How can a binder grip a surface where oily side chains lie among charged ones? On the target, an HTH LytTR-type domain-containing protein from Runella, the site mixes hydrophobic residues with arginines, lysines and a glutamate across helix, strand and loop. Burying the first kind is generally favorable, while the charges need water or a partner.

Target sequence: MTPMILFTLTTFESGQYVDFEKVVCITGDGNYSFIHLVDGQKLLVSKCLEQLELRLPPSQFLRIHKRYLINLRFVESIFPKQIKLTDGKVYAVARRRWPSVHSYFKQNSRR

The binder is a nanobody, starting from: QVQLQESGGGLVQAGGSLRLSCTTSGRDGFILALSWFRQAPGEEREFVGAIRTLVPRTYYADSVKGRFTISRDNAKNTFYLQMNSLKTEDTAVYYCAASDGARDLTRAEEYKYWGQGTQVTVSS

Folding the sequences together gives this model.
Amino acid sequence: MTPMILFTLTTFESGQYVDFEKVVCITGDGNYSFIHLVDGQKLLVSKCLEQLELRLPPSQFLRIHKRYLINLRFVESIFPKQIKLTDGKVYAVARRRWPSVHSYFKQNSRR
Amino acid sequence: QVQLQESGGGLVQAGGSLRLSCTTSGRDGFILALSWFRQAPGEEREFVGAIRTLVPRTYYADSVKGRFTISRDNAKNTFYLQMNSLKTEDTAVYYCAASDGARDLTRAEEYKYWGQGTQVTVSS
Repeated sequence: MTPMILFTLTTFESGQYVDFEKVVCITGDGNYSFIHLVDGQKLLVSKCLEQLELRLPPSQFLRIHKRYLINLRFVESIFPKQIKLTDGKVYAVARRRWPSVHSYFKQNSRR
Repeated sequence: QVQLQESGGGLVQAGGSLRLSCTTSGRDGFILALSWFRQAPGEEREFVGAIRTLVPRTYYADSVKGRFTISRDNAKNTFYLQMNSLKTEDTAVYYCAASDGARDLTRAEEYKYWGQGTQVTVSS
């Protein structure tokens, strides 16, 4: 077991450890959020998307919509105002967020 | 259009080391993956290794793991293949490639942009 694996464990609810490198995205539904895992499982947590976003590394997770927080590790394709993840689904980028999201991708995809 | 240019190829003795460079220019969109492939005479292009650009993470073919390392210098728009402990079976033309997608990094079909290649020859 490597130190990098230990740094990727997090707790969204008491007694629940989740490897955030296995989280594809998180979707919000009012006061609840769904954690979408690489194996297709979904975990329901009683925290809103904003609360979960604060617990995750901003270098790896990006808020693209009021309802969508994506893991950049799983980005498959980028289209105007849309992002496809490895789960095969396309996620809309909110109109007001697109300029900053586009700038982020332009800056980081050239690295 | 994205243009790629390899350099650093040459002749090296088995057990030696060599570093290849790939310089990118003329970017029009997002590059989500950069990779190295190689091709020996009469064979198909073989995946060597790749790096994702958004959250940098490297991937290697089993035949080169532990001997080859990919790195990037973003200020120079250049990525590298450091080849150590070279073997005669590493002899090939090495190509760098770039993709605007990141689905299957090991498949040549995923890469839209290719360099012209640089020869690496490992003598016994």

Both chains are numbered sequentially, without an antibody scheme. Every structure and outcome here is computed, and none is measured in a lab. Each round makes replacements in the template, the best binder so far.

## Round 1: CDR2 and CDR3

What do R57W, G101M and R103I do together?

Result: They are predicted to be very harmful. In the template, R103 forms a salt bridge with target E76, G101 grazes E76, and R57 sits near the like-charged target R73. The variant cannot be placed reliably, so no single replacement takes the blame.

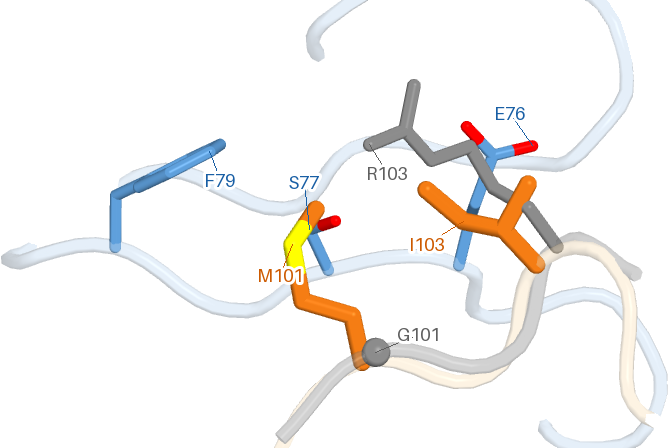
R103I and G101M overlaid on the template's pose, with old side chains gray, new ones orange and target E76, S77 and F79 blue. In every panel, a dashed line is a polar contact in that particular model; the text follows the consensus of the predictions, so the two can differ.

## Round 2: Position 101

How does G101R fare alone?

Result: It is predicted to boost binding and joins the template. Glycine brushes target E76, and arginine brushes E76 and S77, while binder R103 loses its salt bridge. These contacts do not explain the gain.

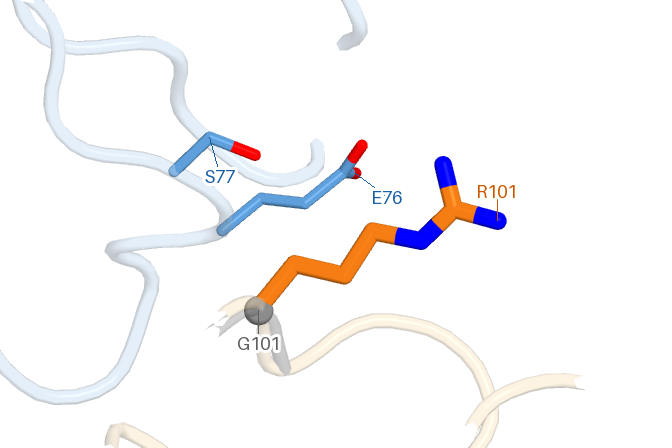
G101R beside target E76 and S77.

## Round 3: A CDR1 pair

What follows from F30M with L32N?

Result: Predicted binding diminishes sharply. Binder F30 rests against target I78, H102, F105 and K106, and binder L32 against target S77 and I78. No convincing complex forms afterwards, perhaps because a flexible chain and a polar amide cover this patch poorly.

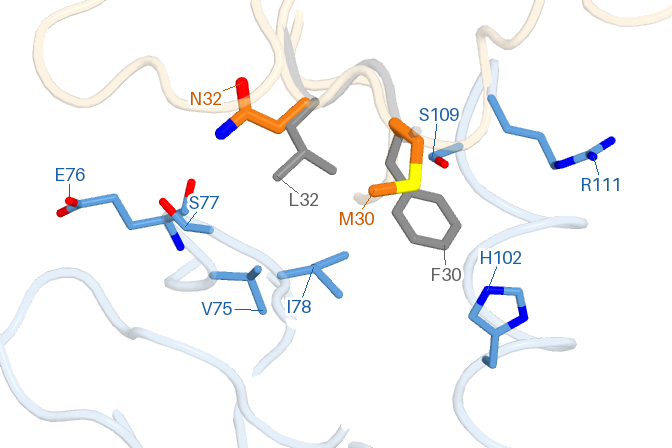
F30M and L32N overlaid on the template's pose, near target S77, I78 and H102.

## Round 4: Position 102

What does A102R change?

Result: It is predicted to be very harmful. Binder A102 shares a backbone-to-backbone hydrogen bond with target E76, whereas the arginine variant has no dependable placement. Such close backbones may leave little room for a long side chain.

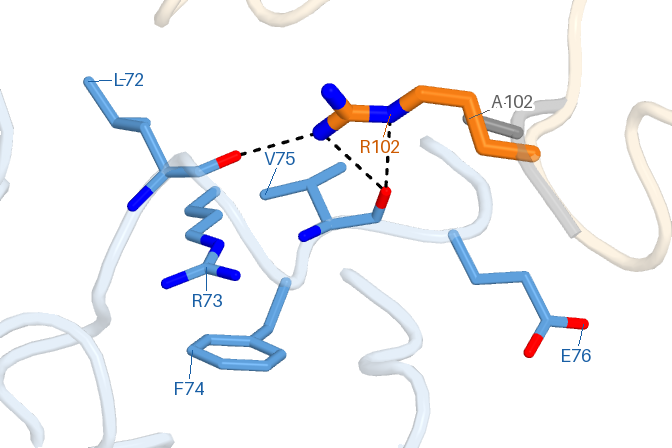
A102R with target R73, V75 and E76.

## Round 5: All three loops

What if F30R, L54N and A102Y come together?

Result: The trio is predicted to diminish binding greatly. It alters the binder's aromatic contact at 30, its leucine against target V75 and F105, and its alanine beside target E76. The binding geometry becomes uncertain, and the effects cannot be separated.

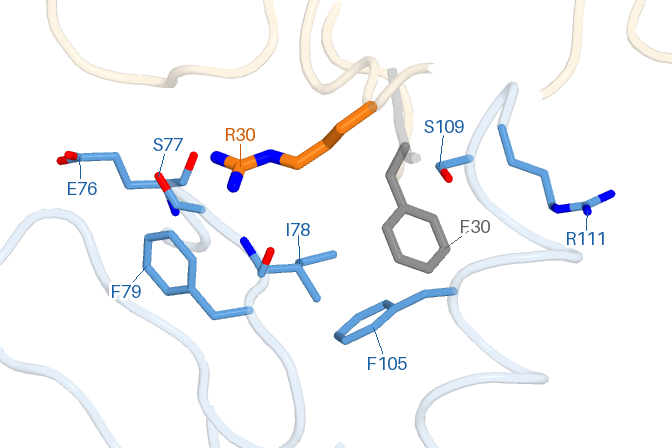
F30R overlaid on the template's pose, near target I78, F105 and S109.

## Round 6: Positions 54, 55 and 101

How do L54H, V55Q and R101L compare with the template?

Result: The set is predicted to be harmful. Binder H54 still meets target V75 and F105 and adds hydrogen bonds to L72 and Y104. Binder Q55 keeps target R73 but loses Q60 and L72, and binder position 101 stays peripheral. The new bonds may not repay the cost of burying polar groups.

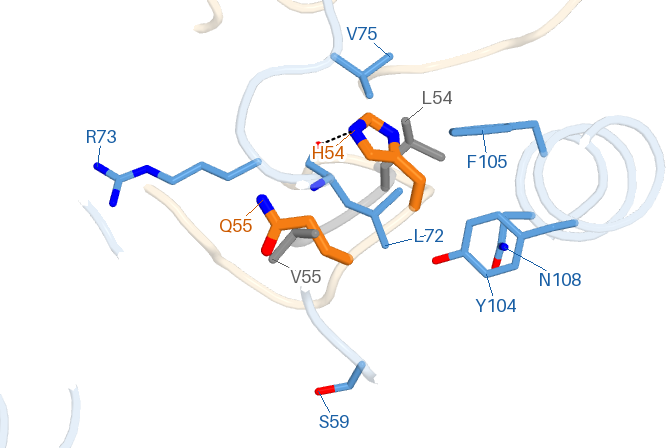
L54H and V55Q among target L72, R73, V75, Y104 and F105.

## Round 7: Glutamine at 55

What about V55Q by itself?

Result: It is predicted to be harmless, with no clear gain, so valine stays. Glutamine retains target Q60 and L72, and trades R73 for a hydrogen bond to the S59 backbone. This suggests that the previous loss involves L54H or R101L.

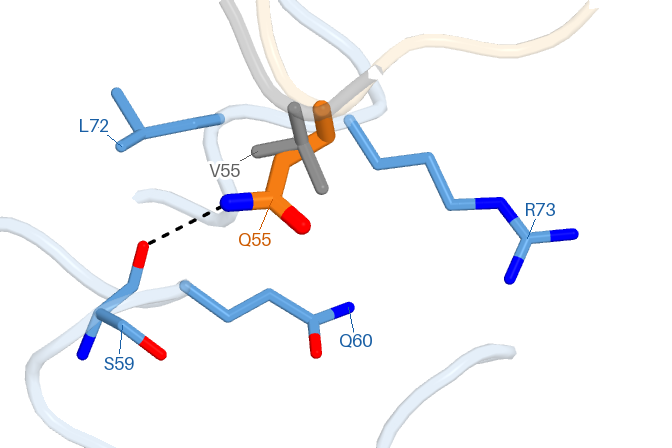
V55Q with target S59, Q60, L72 and R73.

## Round 8: Arginine at 55

How does V55R do?

Result: Binding is predicted to diminish. Arginine keeps valine's neighbors and adds a salt bridge to target E21 and a hydrogen bond to Q60. Placing a positive charge against target R73 may outweigh both.

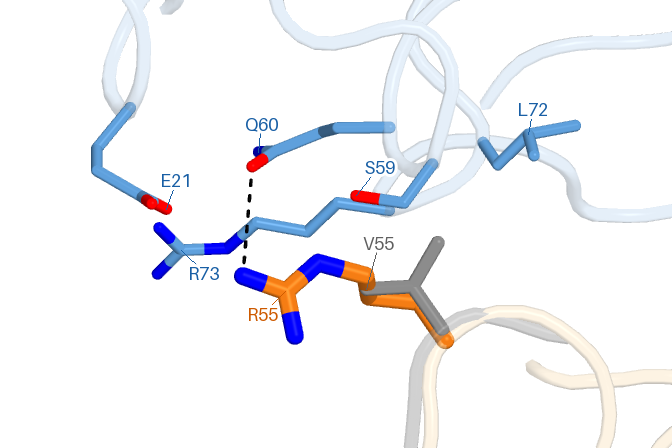
V55R with target E21, Q60 and R73.

## Round 9: Two arginines

What is the effect of R27N and R52T?

Result: The pair is predicted to be helpful and enters the template. Binder N27 gives up arginine's hydrogen bond to the target R110 backbone, and binder T52 loses faint contact with target R73 and V75. Binder R103 regains its salt bridge. Less positive charge near target arginines is a plausible reason for the gain.

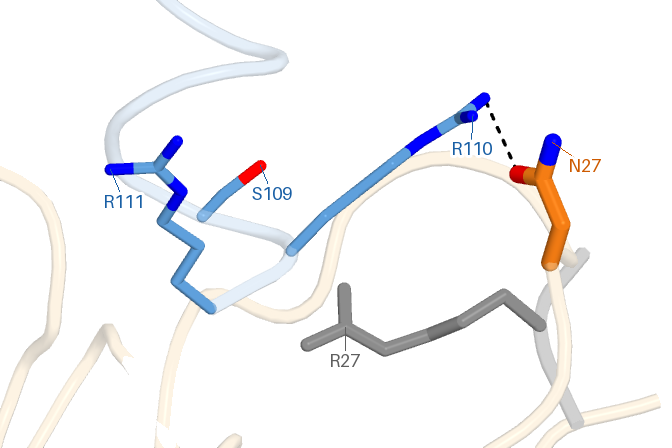
R27N near target S109, R110 and R111.

## Round 10: Positions 32 and 102

Where do L32H and A102K lead?

Result: They are predicted to be severely harmful. The template's L32 lies against target I78 and its A102 bonds to the target E76 backbone, but the variant finds no credible fit. Added polarity at 32 or bulk at 102 could be responsible.

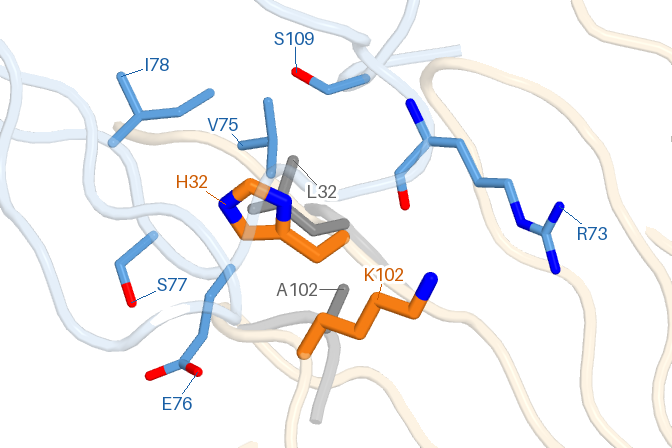
A102K and L32H overlaid on the template's pose, near target V75, E76 and I78.

## Round 11: Positions 29, 30 and 55

What happens with G29R, F30A and V55L?

Result: Modelled binding diminishes steeply. In the template, G29 skims target R110, V55 meets target Q60, L72 and R73, and F30 covers the patch around target F105. The variant's position is unresolved. Losing the ring is a plausible cause, though it is not isolated.

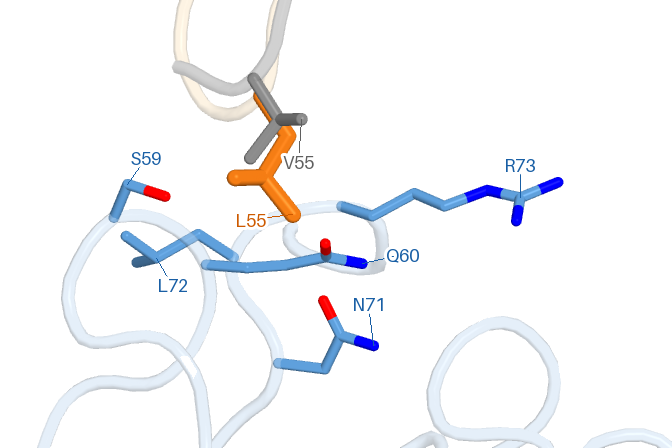
V55L overlaid on the template's pose, near target Q60, L72 and R73.

## Round 12: Positions 30, 52 and 57

How do F30W, T52K and R57I fare?

Result: Together they are predicted to boost binding, and all are carried forward. Binder W30 presents a larger ring to the same target residues. Binder K52 hydrogen-bonds to the target R73 backbone, where threonine has no stable contact. Binder I57 stays against target R73 without arginine's like charge, though it forfeits a salt bridge to target E21. Any of the three could contribute.

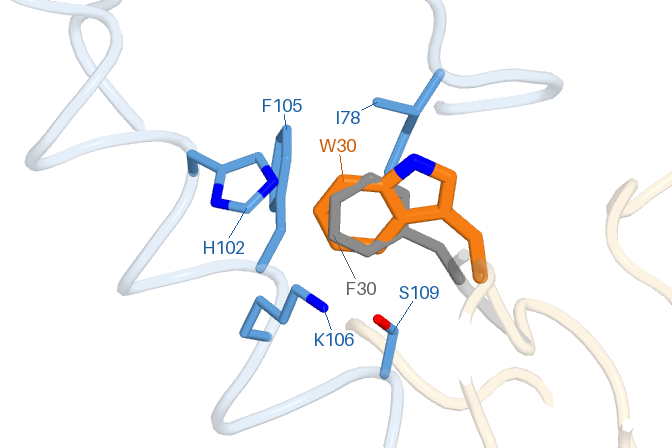
F30W against target I78, H102, F105 and K106.

## Round 13: Histidine at 102

What does A102H bring?

Result: It is predicted to be very harmful. Histidine preserves the backbone bond with target E76 and adds one to the V75 backbone. Elsewhere, binder L54 loses target S109 while CDR1 picks up target R110 and R111, hinting that the extra bulk shifts the nanobody.

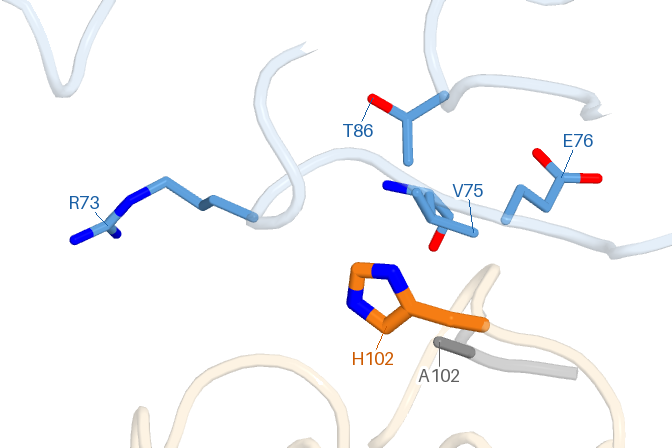
A102H with target R73, V75 and E76.

## Round 14: Positions 31 and 102

What if I31S accompanies A102M?

Result: The pair is predicted to diminish binding strongly. Binder S31 only grazes target S109, losing isoleucine's backbone hydrogen bond. Binder M102 keeps the bond to target E76 and leans on V75. Either the lost bond or the added bulk may matter.

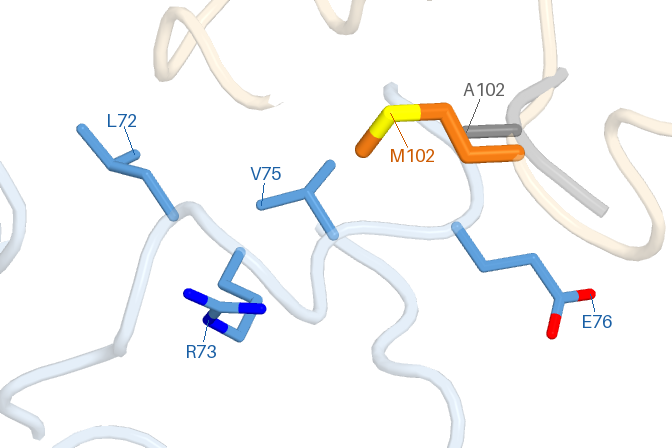
A102M with target L72, V75 and E76.

## Round 15: Two leucines

How does the binder respond to L32N and L54I?

Result: These replacements are predicted to be highly harmful. The template's L32 contacts target S77 and I78, and its L54 contacts target V75, F105 and S109. No trustworthy arrangement remains, possibly because asparagine is polar or because isoleucine branches closer to the backbone.

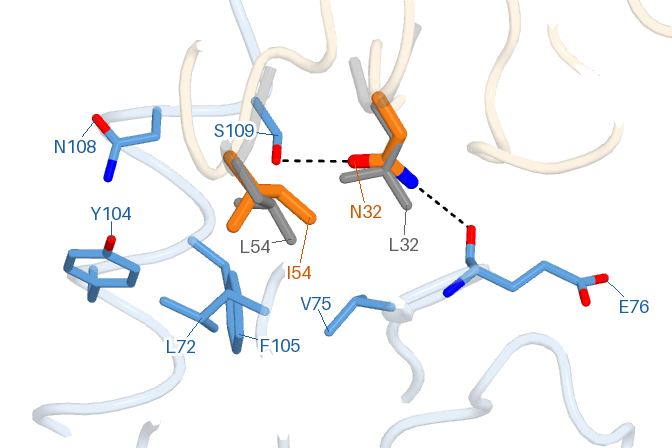
L54I and L32N near target V75, F105 and S109.

## Round 16: Position 30

What comes of W30D?

Result: It is predicted to diminish binding. Tryptophan lies against target I78, H102, F105 and K106, whereas aspartate only skims H102, K106 and S109. A short, charged side chain seems a poor substitute for a broad ring, even with a lysine nearby.

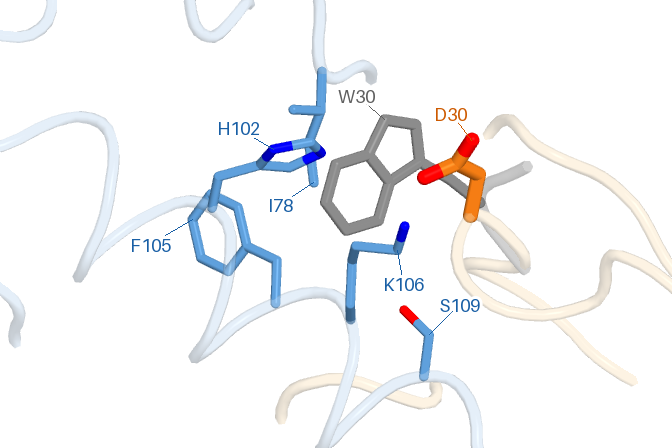
W30D with target I78, H102, F105 and K106.

## What does this target want from a binder?

The best design overall comes from round 12 and is predicted to bind far better than the start. It differs by R27N, F30W, R52K, R57I and G101R.

Final sequence: QVQLQESGGGLVQAGGSLRLSCTTSGNDGWILALSWFRQAPGEEREFVGAIKTLVPITYYADSVKGRFTISRDNAKNTFYLQMNSLKTEDTAVYYCAASDRARDLTRAEEYKYWGQGTQVTVSS

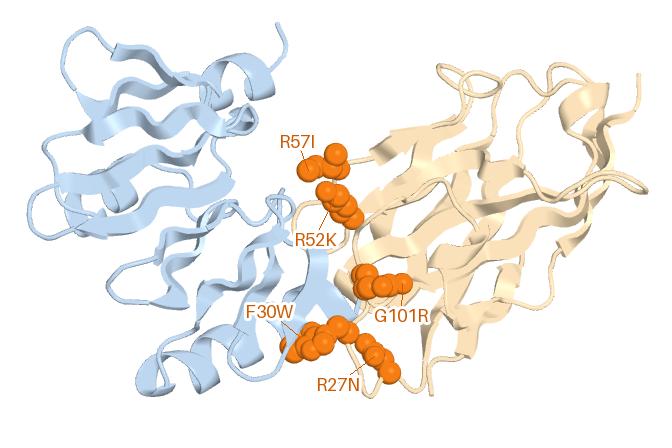
The final complex, with the target pale blue, the binder pale orange and side chains that differ from the start as orange spheres.

The predictions favor a hydrophobic center: an aromatic ring at binder position 30 against target I78, H102, F105 and K106, supported by binder L32 on target I78 and binder L54 on target V75 and F105. The evidence for both leucines comes only from combined replacements. At binder position 102, which pairs with the target E76 backbone, they favor alanine over every larger residue tried.

Around this center, the favored design hydrogen-bonds to the target backbone through its I31, K52 and framework R72, and its R103 forms a salt bridge with target E76. It carries arginine at 101, for unclear reasons, and neutral residues at 27 and 57 near target arginines. Binder position 55 accepts valine or glutamine.

The predictions argue against bulk at binder position 102, arginine at 55, and small or polar substitutes in the hydrophobic center, even when a replacement adds a hydrogen bond or salt bridge.